An arginine- and lysine-rich protein surface poses a chemical problem: a binder must accommodate charged groups that are comfortable in water while covering the nonpolar side chains between them. The target here, a bacterial EndoU nuclease domain-containing protein, presents such a surface to a 71-residue helical minibinder. All structures and binding outcomes below are computed, and none has been measured.

Target sequence: MVHNAGSNYSTSRVPHRTKPRIEEGNLNEGWKHIDARHVTGNHPKGSGDLFPSGTTRKQIEDAAQIVVKKGTRISDPSKRIQTFEKVIKVNGRRDLVRVIVDADDFNRVITIFPVRGGG

Starting binder: MSRREREERLTAIMREYRRFIEENPDSKSGEIARSMLDLLAMVLRRGGSSDIRSYAEPGSDLLDYLREKAA

This is the structural model for those sequences.
């Protein structure tokens, strides 16, 4: 029986390389944000850098896992917001892919995006 | 967009983070904002022009999220 049955933890902190989780979210974080900014590009505030046309949620979830588990950390490891990056192939295209997570909220994915060159 | 323009944009976003933190000093949203501000500061200090550009949108979007949670 795990000791946390009492739910008295002061934080939901996880090891930073823990499998990240993408929740439905809203237009500012989570899947709906990622989809609007980086898949369809129809976000009210404009498109961000886009994954290849037809990229699925599953492919993005798999990419997030690879980047968090195997990517280079570019954040201060003492802080709750962690970001990792790695050059990976997503839906047939190699990009530098960057993931931002809240490690004090079970590695919830804030966003994930390809960094398109030149810009 | 020049490196200077990219730096100015990121700096403006960081200013908005400081304001949010001042308005939400003892909250989970404020803690998240402080952590993201620290990341943006490091990017501005140590990043290349492309890094500075690529973090502006995520920085602005996370702040919008935090404002929604705080509302």
């Amino acid at each position: 029986m795990v000791h946390n049955a009492g739910s008295n933890y002061s934080t939901s902190r996880v090891p930073h390389r823990t499998k990240p989780r993408i929740e439905e979210g809203n237009l500012n974080e989570g899947w709906k944000h990622i989809d609007a900014r980086h898949v369809t590009g129809n976000h009210p505030k404009g498109s961000g850098d886009l994954f290849p046309s037809g990229t699925t949620r599953k492919q993005i979830e798999d990419a997030a896992q690879i980047v968090v588990k195997k990517g280079t950390r570019i954040s201060d490891p003492s802080k709750r917001i962690q970001t990792f990056e790695k050059v990976i192939k997503v839906n047939g295209r190699r990009d530098l892919v960057r993931v931002i997570v809240d490690a004090d909220d079970f590695n919830r994915v804030i966003t994930i995006f390809p960094v398109r060159g030149g810009g | 967009m020049s490196r200077r323009e990219r730096e100015e944009r990121l700096t403006a976003i960081m200013r908005e983070y400081r304001r949010f933190i001042e308005e939400n000093p003892d909250s989970k949203s404020g803690e998240i904002a402080r952590s993201m501000l620290d990341l943006l500061a490091m990017v501005l200090r140590r990043g290349g022009s492309s890094d500075i550009r690529s973090y502006a949108e995520p920085g602005s979007d996370l702040l919008d999220y935090l404002r929604e949670k705080a509302a």

In the starting model, the binder's second helix lies against target Lys79, Arg80, Ile81 and Thr83. Its third helix covers target Ile110 and Phe113 and forms salt bridges with target Arg37, Lys45, Asp49 and Arg98. Every change is in the binder, and each mutant is built from, and compared with, the best design so far.

Does Leu39Phe/Glu68Leu weaken binding?

Prediction: Yes, greatly. Leu39, in the second helix, rests against target Thr83, and Glu68, in the third, hydrogen-bonds to target Asn28. The mutant cannot be placed reliably on the target. Phenylalanine may be too bulky, and leucine cannot make that hydrogen bond, so either change could be responsible.

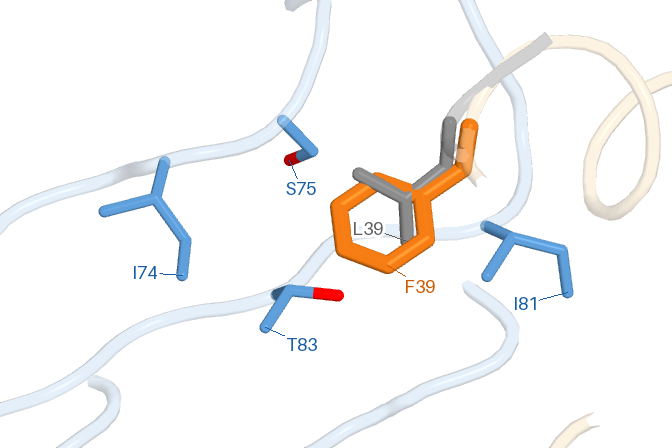
Leu39Phe near target Ile74, Ser75, Ile81 and Thr83, with the old side chain gray, the new one orange and target residues blue. Throughout, dashed lines are the polar contacts of just the one model drawn; the discussion ignores those that don't recur across predictions.

Could Asp51Ala/Leu62Ile weaken the interaction with the target?

Prediction: Yes, it likely weakens it severely. In the third helix, Asp51 pairs with target Arg98 and Leu62 touches target Ile110. Alanine removes the charge, while β-branched isoleucine suits a helix less well. No dependable bound structure emerges to separate these effects.

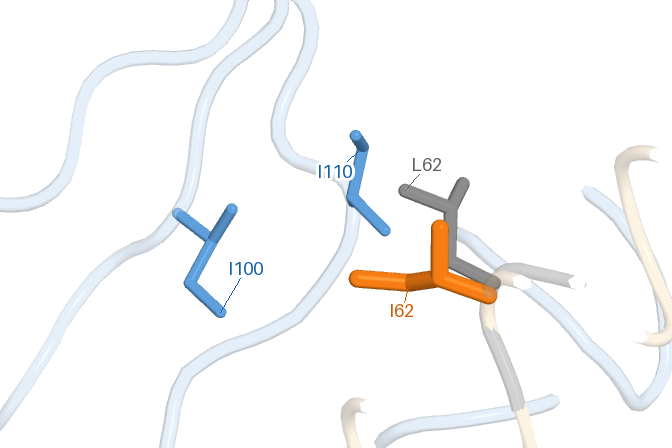
Leu62Ile beside target Ile100 and Ile110.

Does Tyr55Thr/Asp61Leu leave binding unchanged?

Prediction: No, binding falls sharply. In the third helix, Tyr55 hydrogen-bonds to target Thr83 and lies against Arg98, while Asp61 engages target His33 and Arg37. The mutant's placement is uncertain, but threonine probably lacks tyrosine's reach, and leucine offers arginine no charge partner.

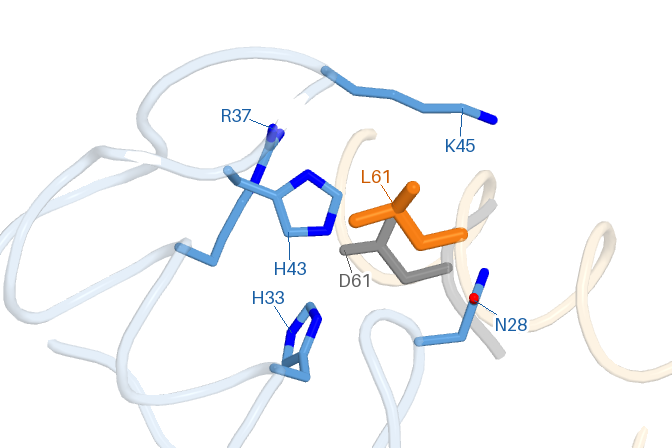
Asp61Leu with target His33, Arg37 and Lys45.

Does Thr11Ser/Leu62Tyr weaken binding?

Prediction: No, it strengthens it greatly, and this mutant becomes the best design so far. Position 11, in the first helix, has no lasting target contact before or after. Tyr62 keeps the contact with target Ile110 and also reaches Glu29, plausibly because a hydroxyl-tipped ring suits a boundary between nonpolar and polar surface. Binder Asp61 gains a salt bridge to target Lys45, while binder Ile32 loses touch with target Ile81. This mutant alone cannot apportion the credit.

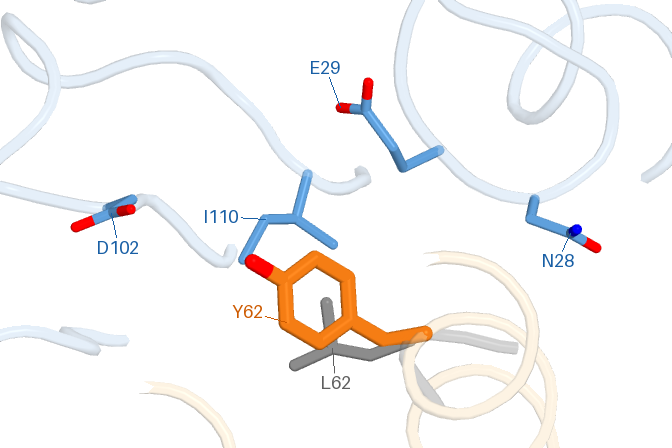
Leu62Tyr among target Asn28, Glu29, Asp102 and Ile110.

Could Tyr55Phe/Pro58His weaken the interaction?

Prediction: Yes, probably by a wide margin. Phenylalanine lacks the hydroxyl through which Tyr55 bonds to target Thr83. Histidine puts a larger, polar ring where compact Pro58 sits against target Ile100 and Phe113. Either might explain why no convincing complex is found.

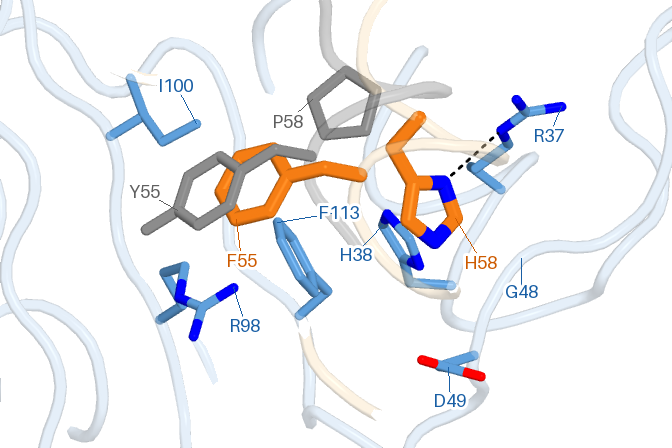
Tyr55Phe/Pro58His with target residues including Arg98, Ile100 and Phe113.

Does Lys28Glu leave binding unchanged?

Prediction: No, binding drops steeply. Lys28, in the second helix, has no persistent partner on the target. Glu28 touches target Tyr9 and forms a salt bridge with Arg80, and binder Glu31 and Ile32 gain packing. These apparently helpful contacts do not explain the loss.

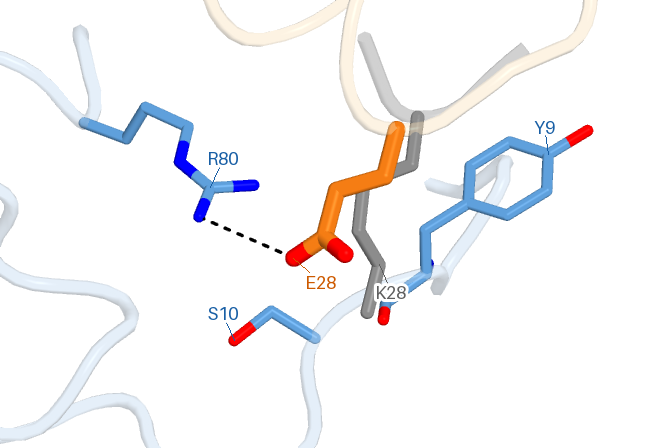
Lys28Glu near target Tyr9, Ser10 and Arg80.

Does Tyr62Leu weaken binding?

Prediction: Yes, it does. Leucine still touches target Ile110 but no longer reaches Glu29, and the bridge from binder Asp61 to target Lys45 disappears. Because binder Ser11 stays, this reversal isolates a contribution from Tyr62 in this setting.

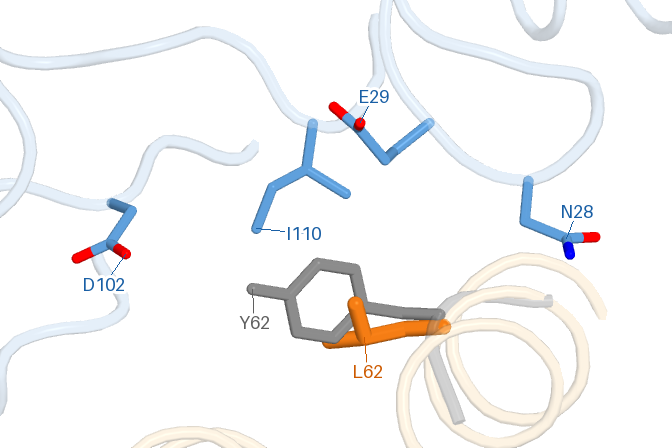
Tyr62Leu beside target Glu29 and Ile110.

Could Ser35Asn weaken the interaction?

Prediction: Yes, it should weaken it greatly. Ser35, in the second helix, hydrogen-bonds to the backbone of target Arg80 and Ile81. Asparagine is also polar, but may be too long for so close an approach, and the mutant finds no trustworthy fit.

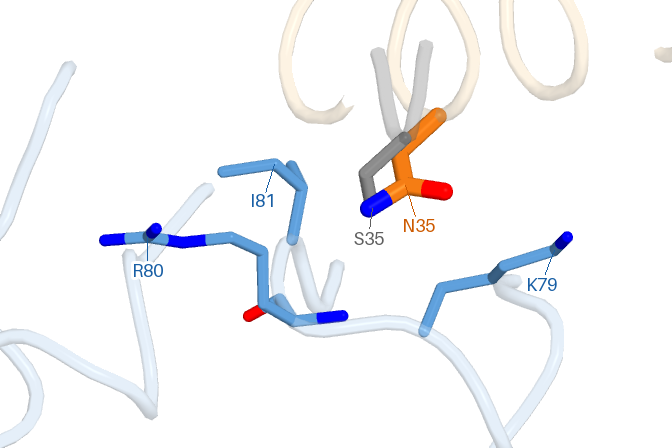
Ser35Asn against target Lys79, Arg80 and Ile81.

Does Glu31Asp leave binding unchanged?

Prediction: No, binding goes far down. Neither side chain holds a stable target contact here, and binder Ser54 and Pro58 even gain packing, so the contacts offer no explanation. Aspartate's lower helix propensity might unsettle the second helix.

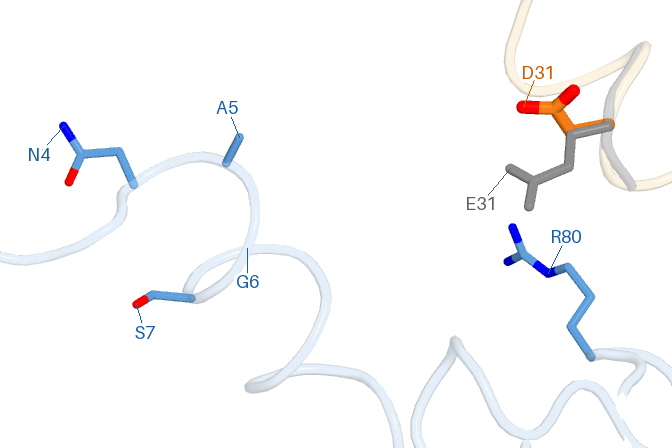
Glu31Asp near target Asn4, Ser7 and Arg80.

Does Asp61Tyr/Tyr65Leu weaken binding?

Prediction: Yes, severely. Asp61 bridges target Arg37 and Lys45, while Tyr65, a helical turn away, lies on target Asn28 and Glu29. The mutant has no reliable binding geometry. Losing the carboxylate is a plausible cause, though leucine may also suit its polar surroundings poorly.

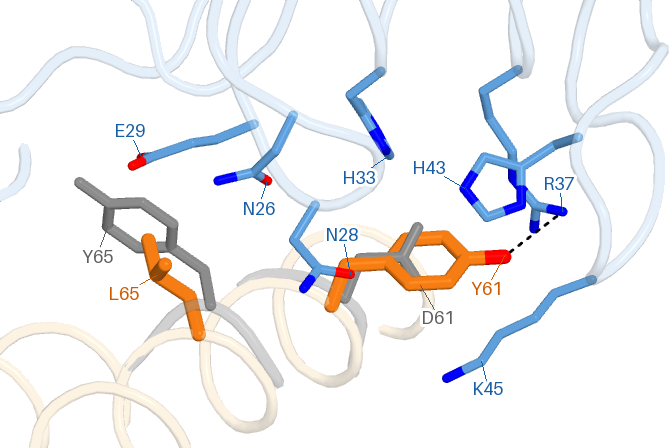
Asp61Tyr/Tyr65Leu with target Asn28, Glu29, Arg37 and Lys45.

Could Glu31Trp/Ile32His weaken the interaction?

Prediction: Yes, likely a great deal. Glu31 has no firm contact in the best design so far, but Ile32 leans on target Arg80. Bulky rings and less negative charge may suit that arginine badly, although the mutant's position is too uncertain to tell.

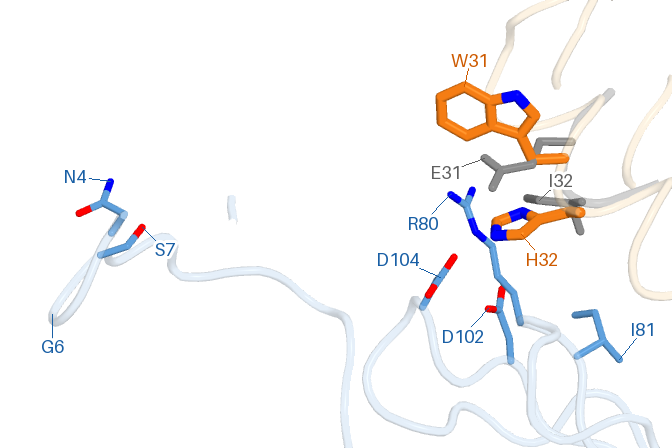
Glu31Trp/Ile32His near target Ser7, Arg80 and Ile81.

Does Ser27Gln leave binding unchanged?

Prediction: No, binding falls markedly. This loop position makes no sustained target contact with either side chain, and a hydrogen bond gained between binder Asp61 and target His33 does not explain the decline. Serine may help cap the start of the second helix.

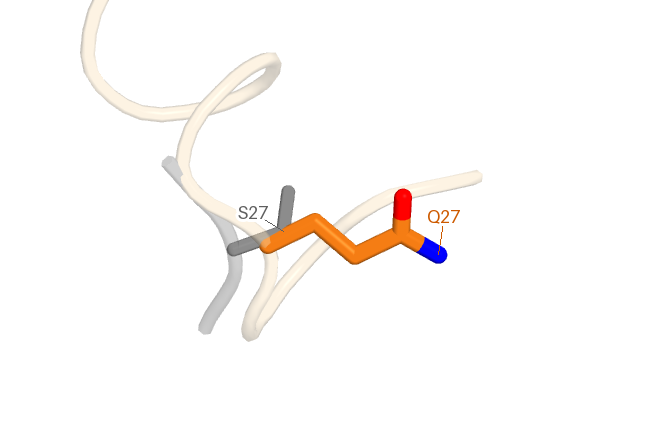
Ser27Gln, with no target residue close enough to draw.

Does Asp38Ala weaken binding?

Prediction: No, it strengthens it, and the change is carried forward. Alanine gives up Asp38's salt bridge with target Lys79 but still nestles against that lysine, and binder Arg53 gains contact with target Gly119. Perhaps the bridge barely repaid the cost of shedding water, while alanine stabilizes the second helix.

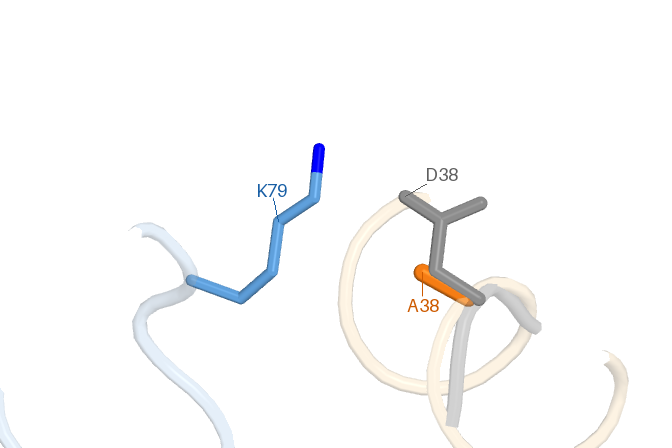
Asp38Ala beside target Lys79.

Could Tyr62Leu weaken the interaction now that binder Ala38 is present?

Prediction: Yes, it likely weakens it greatly. Tyrosine touches target Glu29 and Ile110, whereas leucine here holds neither steadily. Binder Met36, Met42 and Arg53 also lose contacts, suggesting a wider shift that a new hydrogen bond from binder Tyr65 to target Glu29 cannot offset.

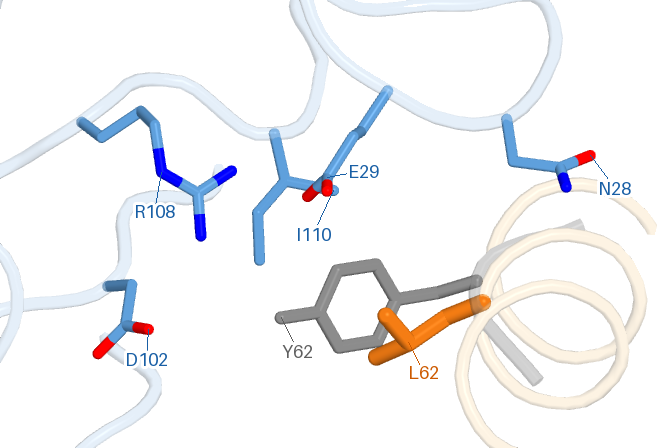
Tyr62Leu among target Glu29, Arg108 and Ile110.

Does Ile32Glu/Asp61Gln leave binding unchanged?

Prediction: No, binding goes down sharply. Glutamate puts a charge where nonpolar Ile32 meets target Arg80, and neutral glutamine cannot reproduce Asp61's salt bridges to target Arg37 and Lys45. No credible docking results, and either change could be the cause.

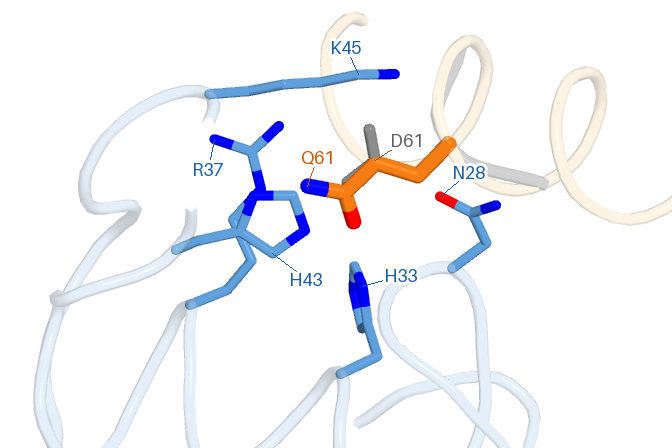
Asp61Gln, laid onto the earlier design's pose, near target His33, Arg37 and Lys45.

Does Ser35Ala/Glu68Lys weaken binding?

Prediction: Yes, by a lot. Ala35 still touches target Ile81 but has no hydroxyl for the target backbone. Lys68 only grazes target Asn28, to which Glu68 hydrogen-bonds. The lost hydrogen bonds probably matter, though their shares are unknown.

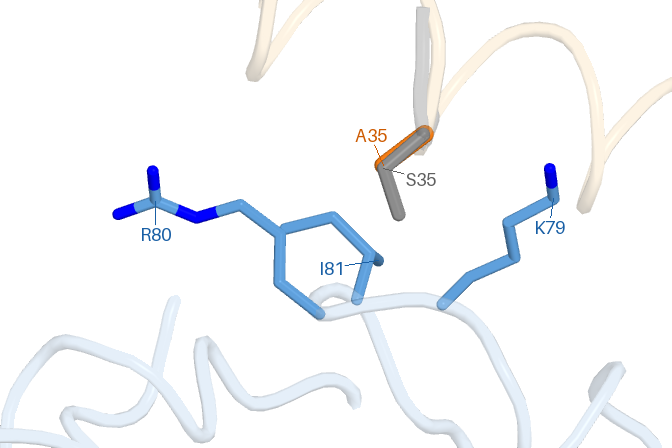
Ser35Ala against target Lys79, Arg80 and Ile81.

Could Leu39Arg/Asp51Glu weaken the interaction?

Prediction: Yes, a large loss is expected. Arginine brings length and charge where Leu39 fits against target Ser75 and Thr83. Glutamate keeps Asp51's charge but may misalign its bridge to target Arg98. Both ideas remain tentative without a well-defined complex.

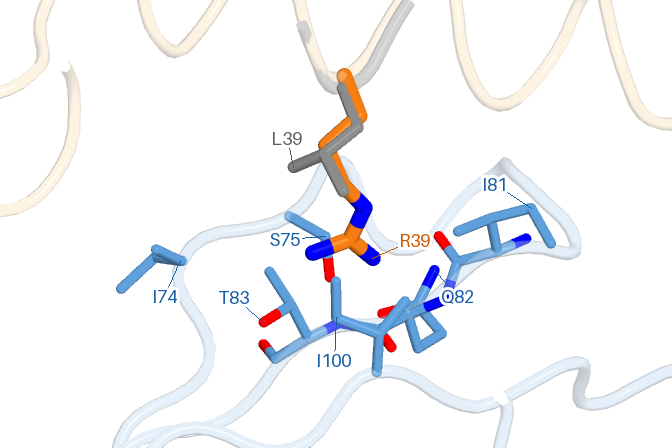
Leu39Arg, overlaid on the earlier design's pose, near target Ser75, Ile81 and Thr83.

Does Met36Glu/Met42Glu leave binding unchanged?

Prediction: No, binding drops heavily. In the second helix, Met36 covers target Ile81, and Met42 meets target Ser75 and Asp76. The mutant settles into no clear arrangement, perhaps because one carboxylate would face nonpolar surface and the other a like charge.

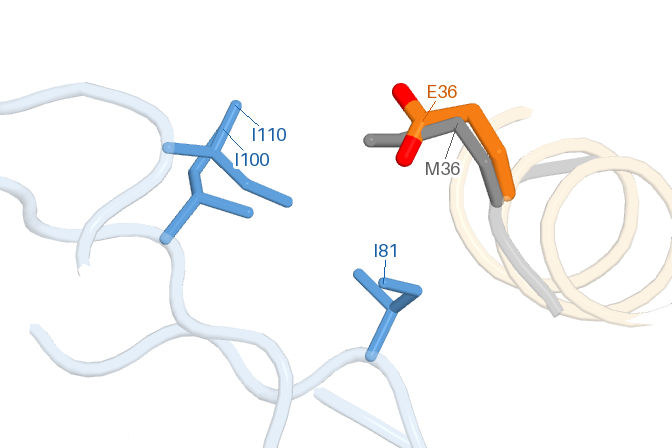
Met36Glu, placed on the earlier design's pose, with target Ile81, Ile100 and Ile110.

Does Tyr62Leu/Tyr65Ser weaken binding?

Prediction: No, it strengthens it, and both changes are kept. Leu62 touches target Ile110 but not Glu29. Ser65 preserves Tyr65's packing against target Asn28 and Glu29 and adds hydrogen bonds to Asn26 and Glu29. Binder Lys69 now pairs with target Glu29, albeit near the like-charged target Arg108, while binder Asp61 loses its bridge to target Lys45. Since Tyr62Leu alone is predicted to hurt this same design badly, Ser65 makes the difference alongside leucine, possibly by letting the helix approach more closely.

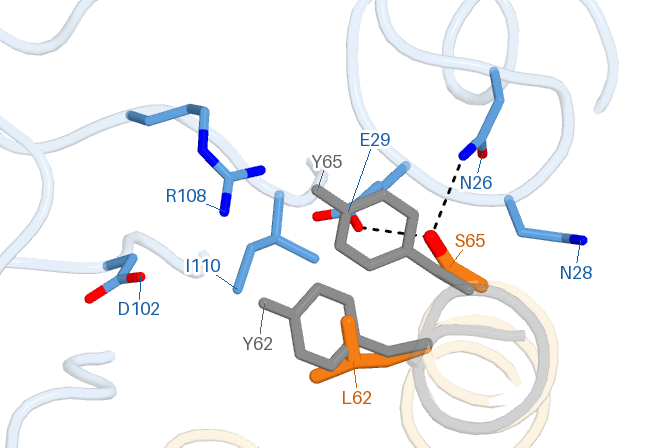
Tyr62Leu/Tyr65Ser with target Asn26, Asn28, Glu29 and Ile110.

The best design overall differs from the start by Thr11Ser/Asp38Ala/Tyr65Ser. It is predicted to bind far better, with a confidently modelled interface.

Final binder: MSRREREERLSAIMREYRRFIEENPDSKSGEIARSMLALLAMVLRRGGSSDIRSYAEPGSDLLDSLREKAA

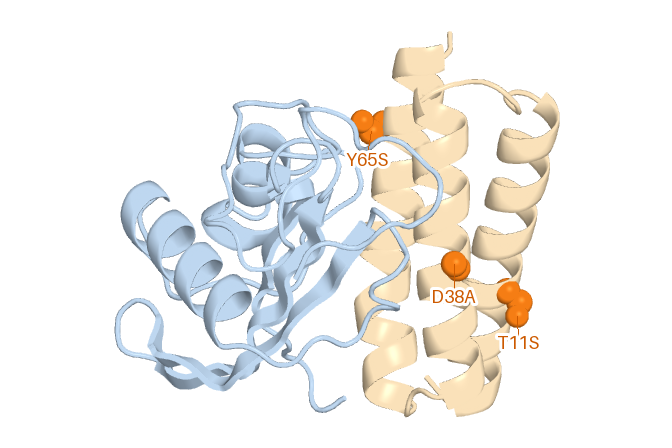
The final complex, with the target pale blue, the binder pale orange and side chains that differ from the start as orange spheres.

On the binder's second helix, the predictions favor a small hydrogen-bonding serine at 35 for the backbone of target Arg80 and Ile81, alanine over aspartate at 38, and nonpolar side chains at 32, 36, 39 and 42. On the third, they favor keeping acids at 51, 57, 61 and 64 opposite target Arg98, Arg37 and Lys45, Arg53 opposite target Asp49, and Tyr55 and Pro58 across target Thr83, Ile100 and Phe113. Many of these preferences rest on paired changes or modelled contacts alone. Binder positions 62 and 65 are best chosen together: tyrosine is favored at 62 beside Tyr65, but Leu62 with a small, polar Ser65 does better still.

The predictions argue against adding bulk or charge at the snug nonpolar positions, and against stripping the acids from binder positions 51 and 61. They also favor leaving binder Ser27, Lys28 and Glu31 in place, since changes there are computed to be costly even when they add contacts.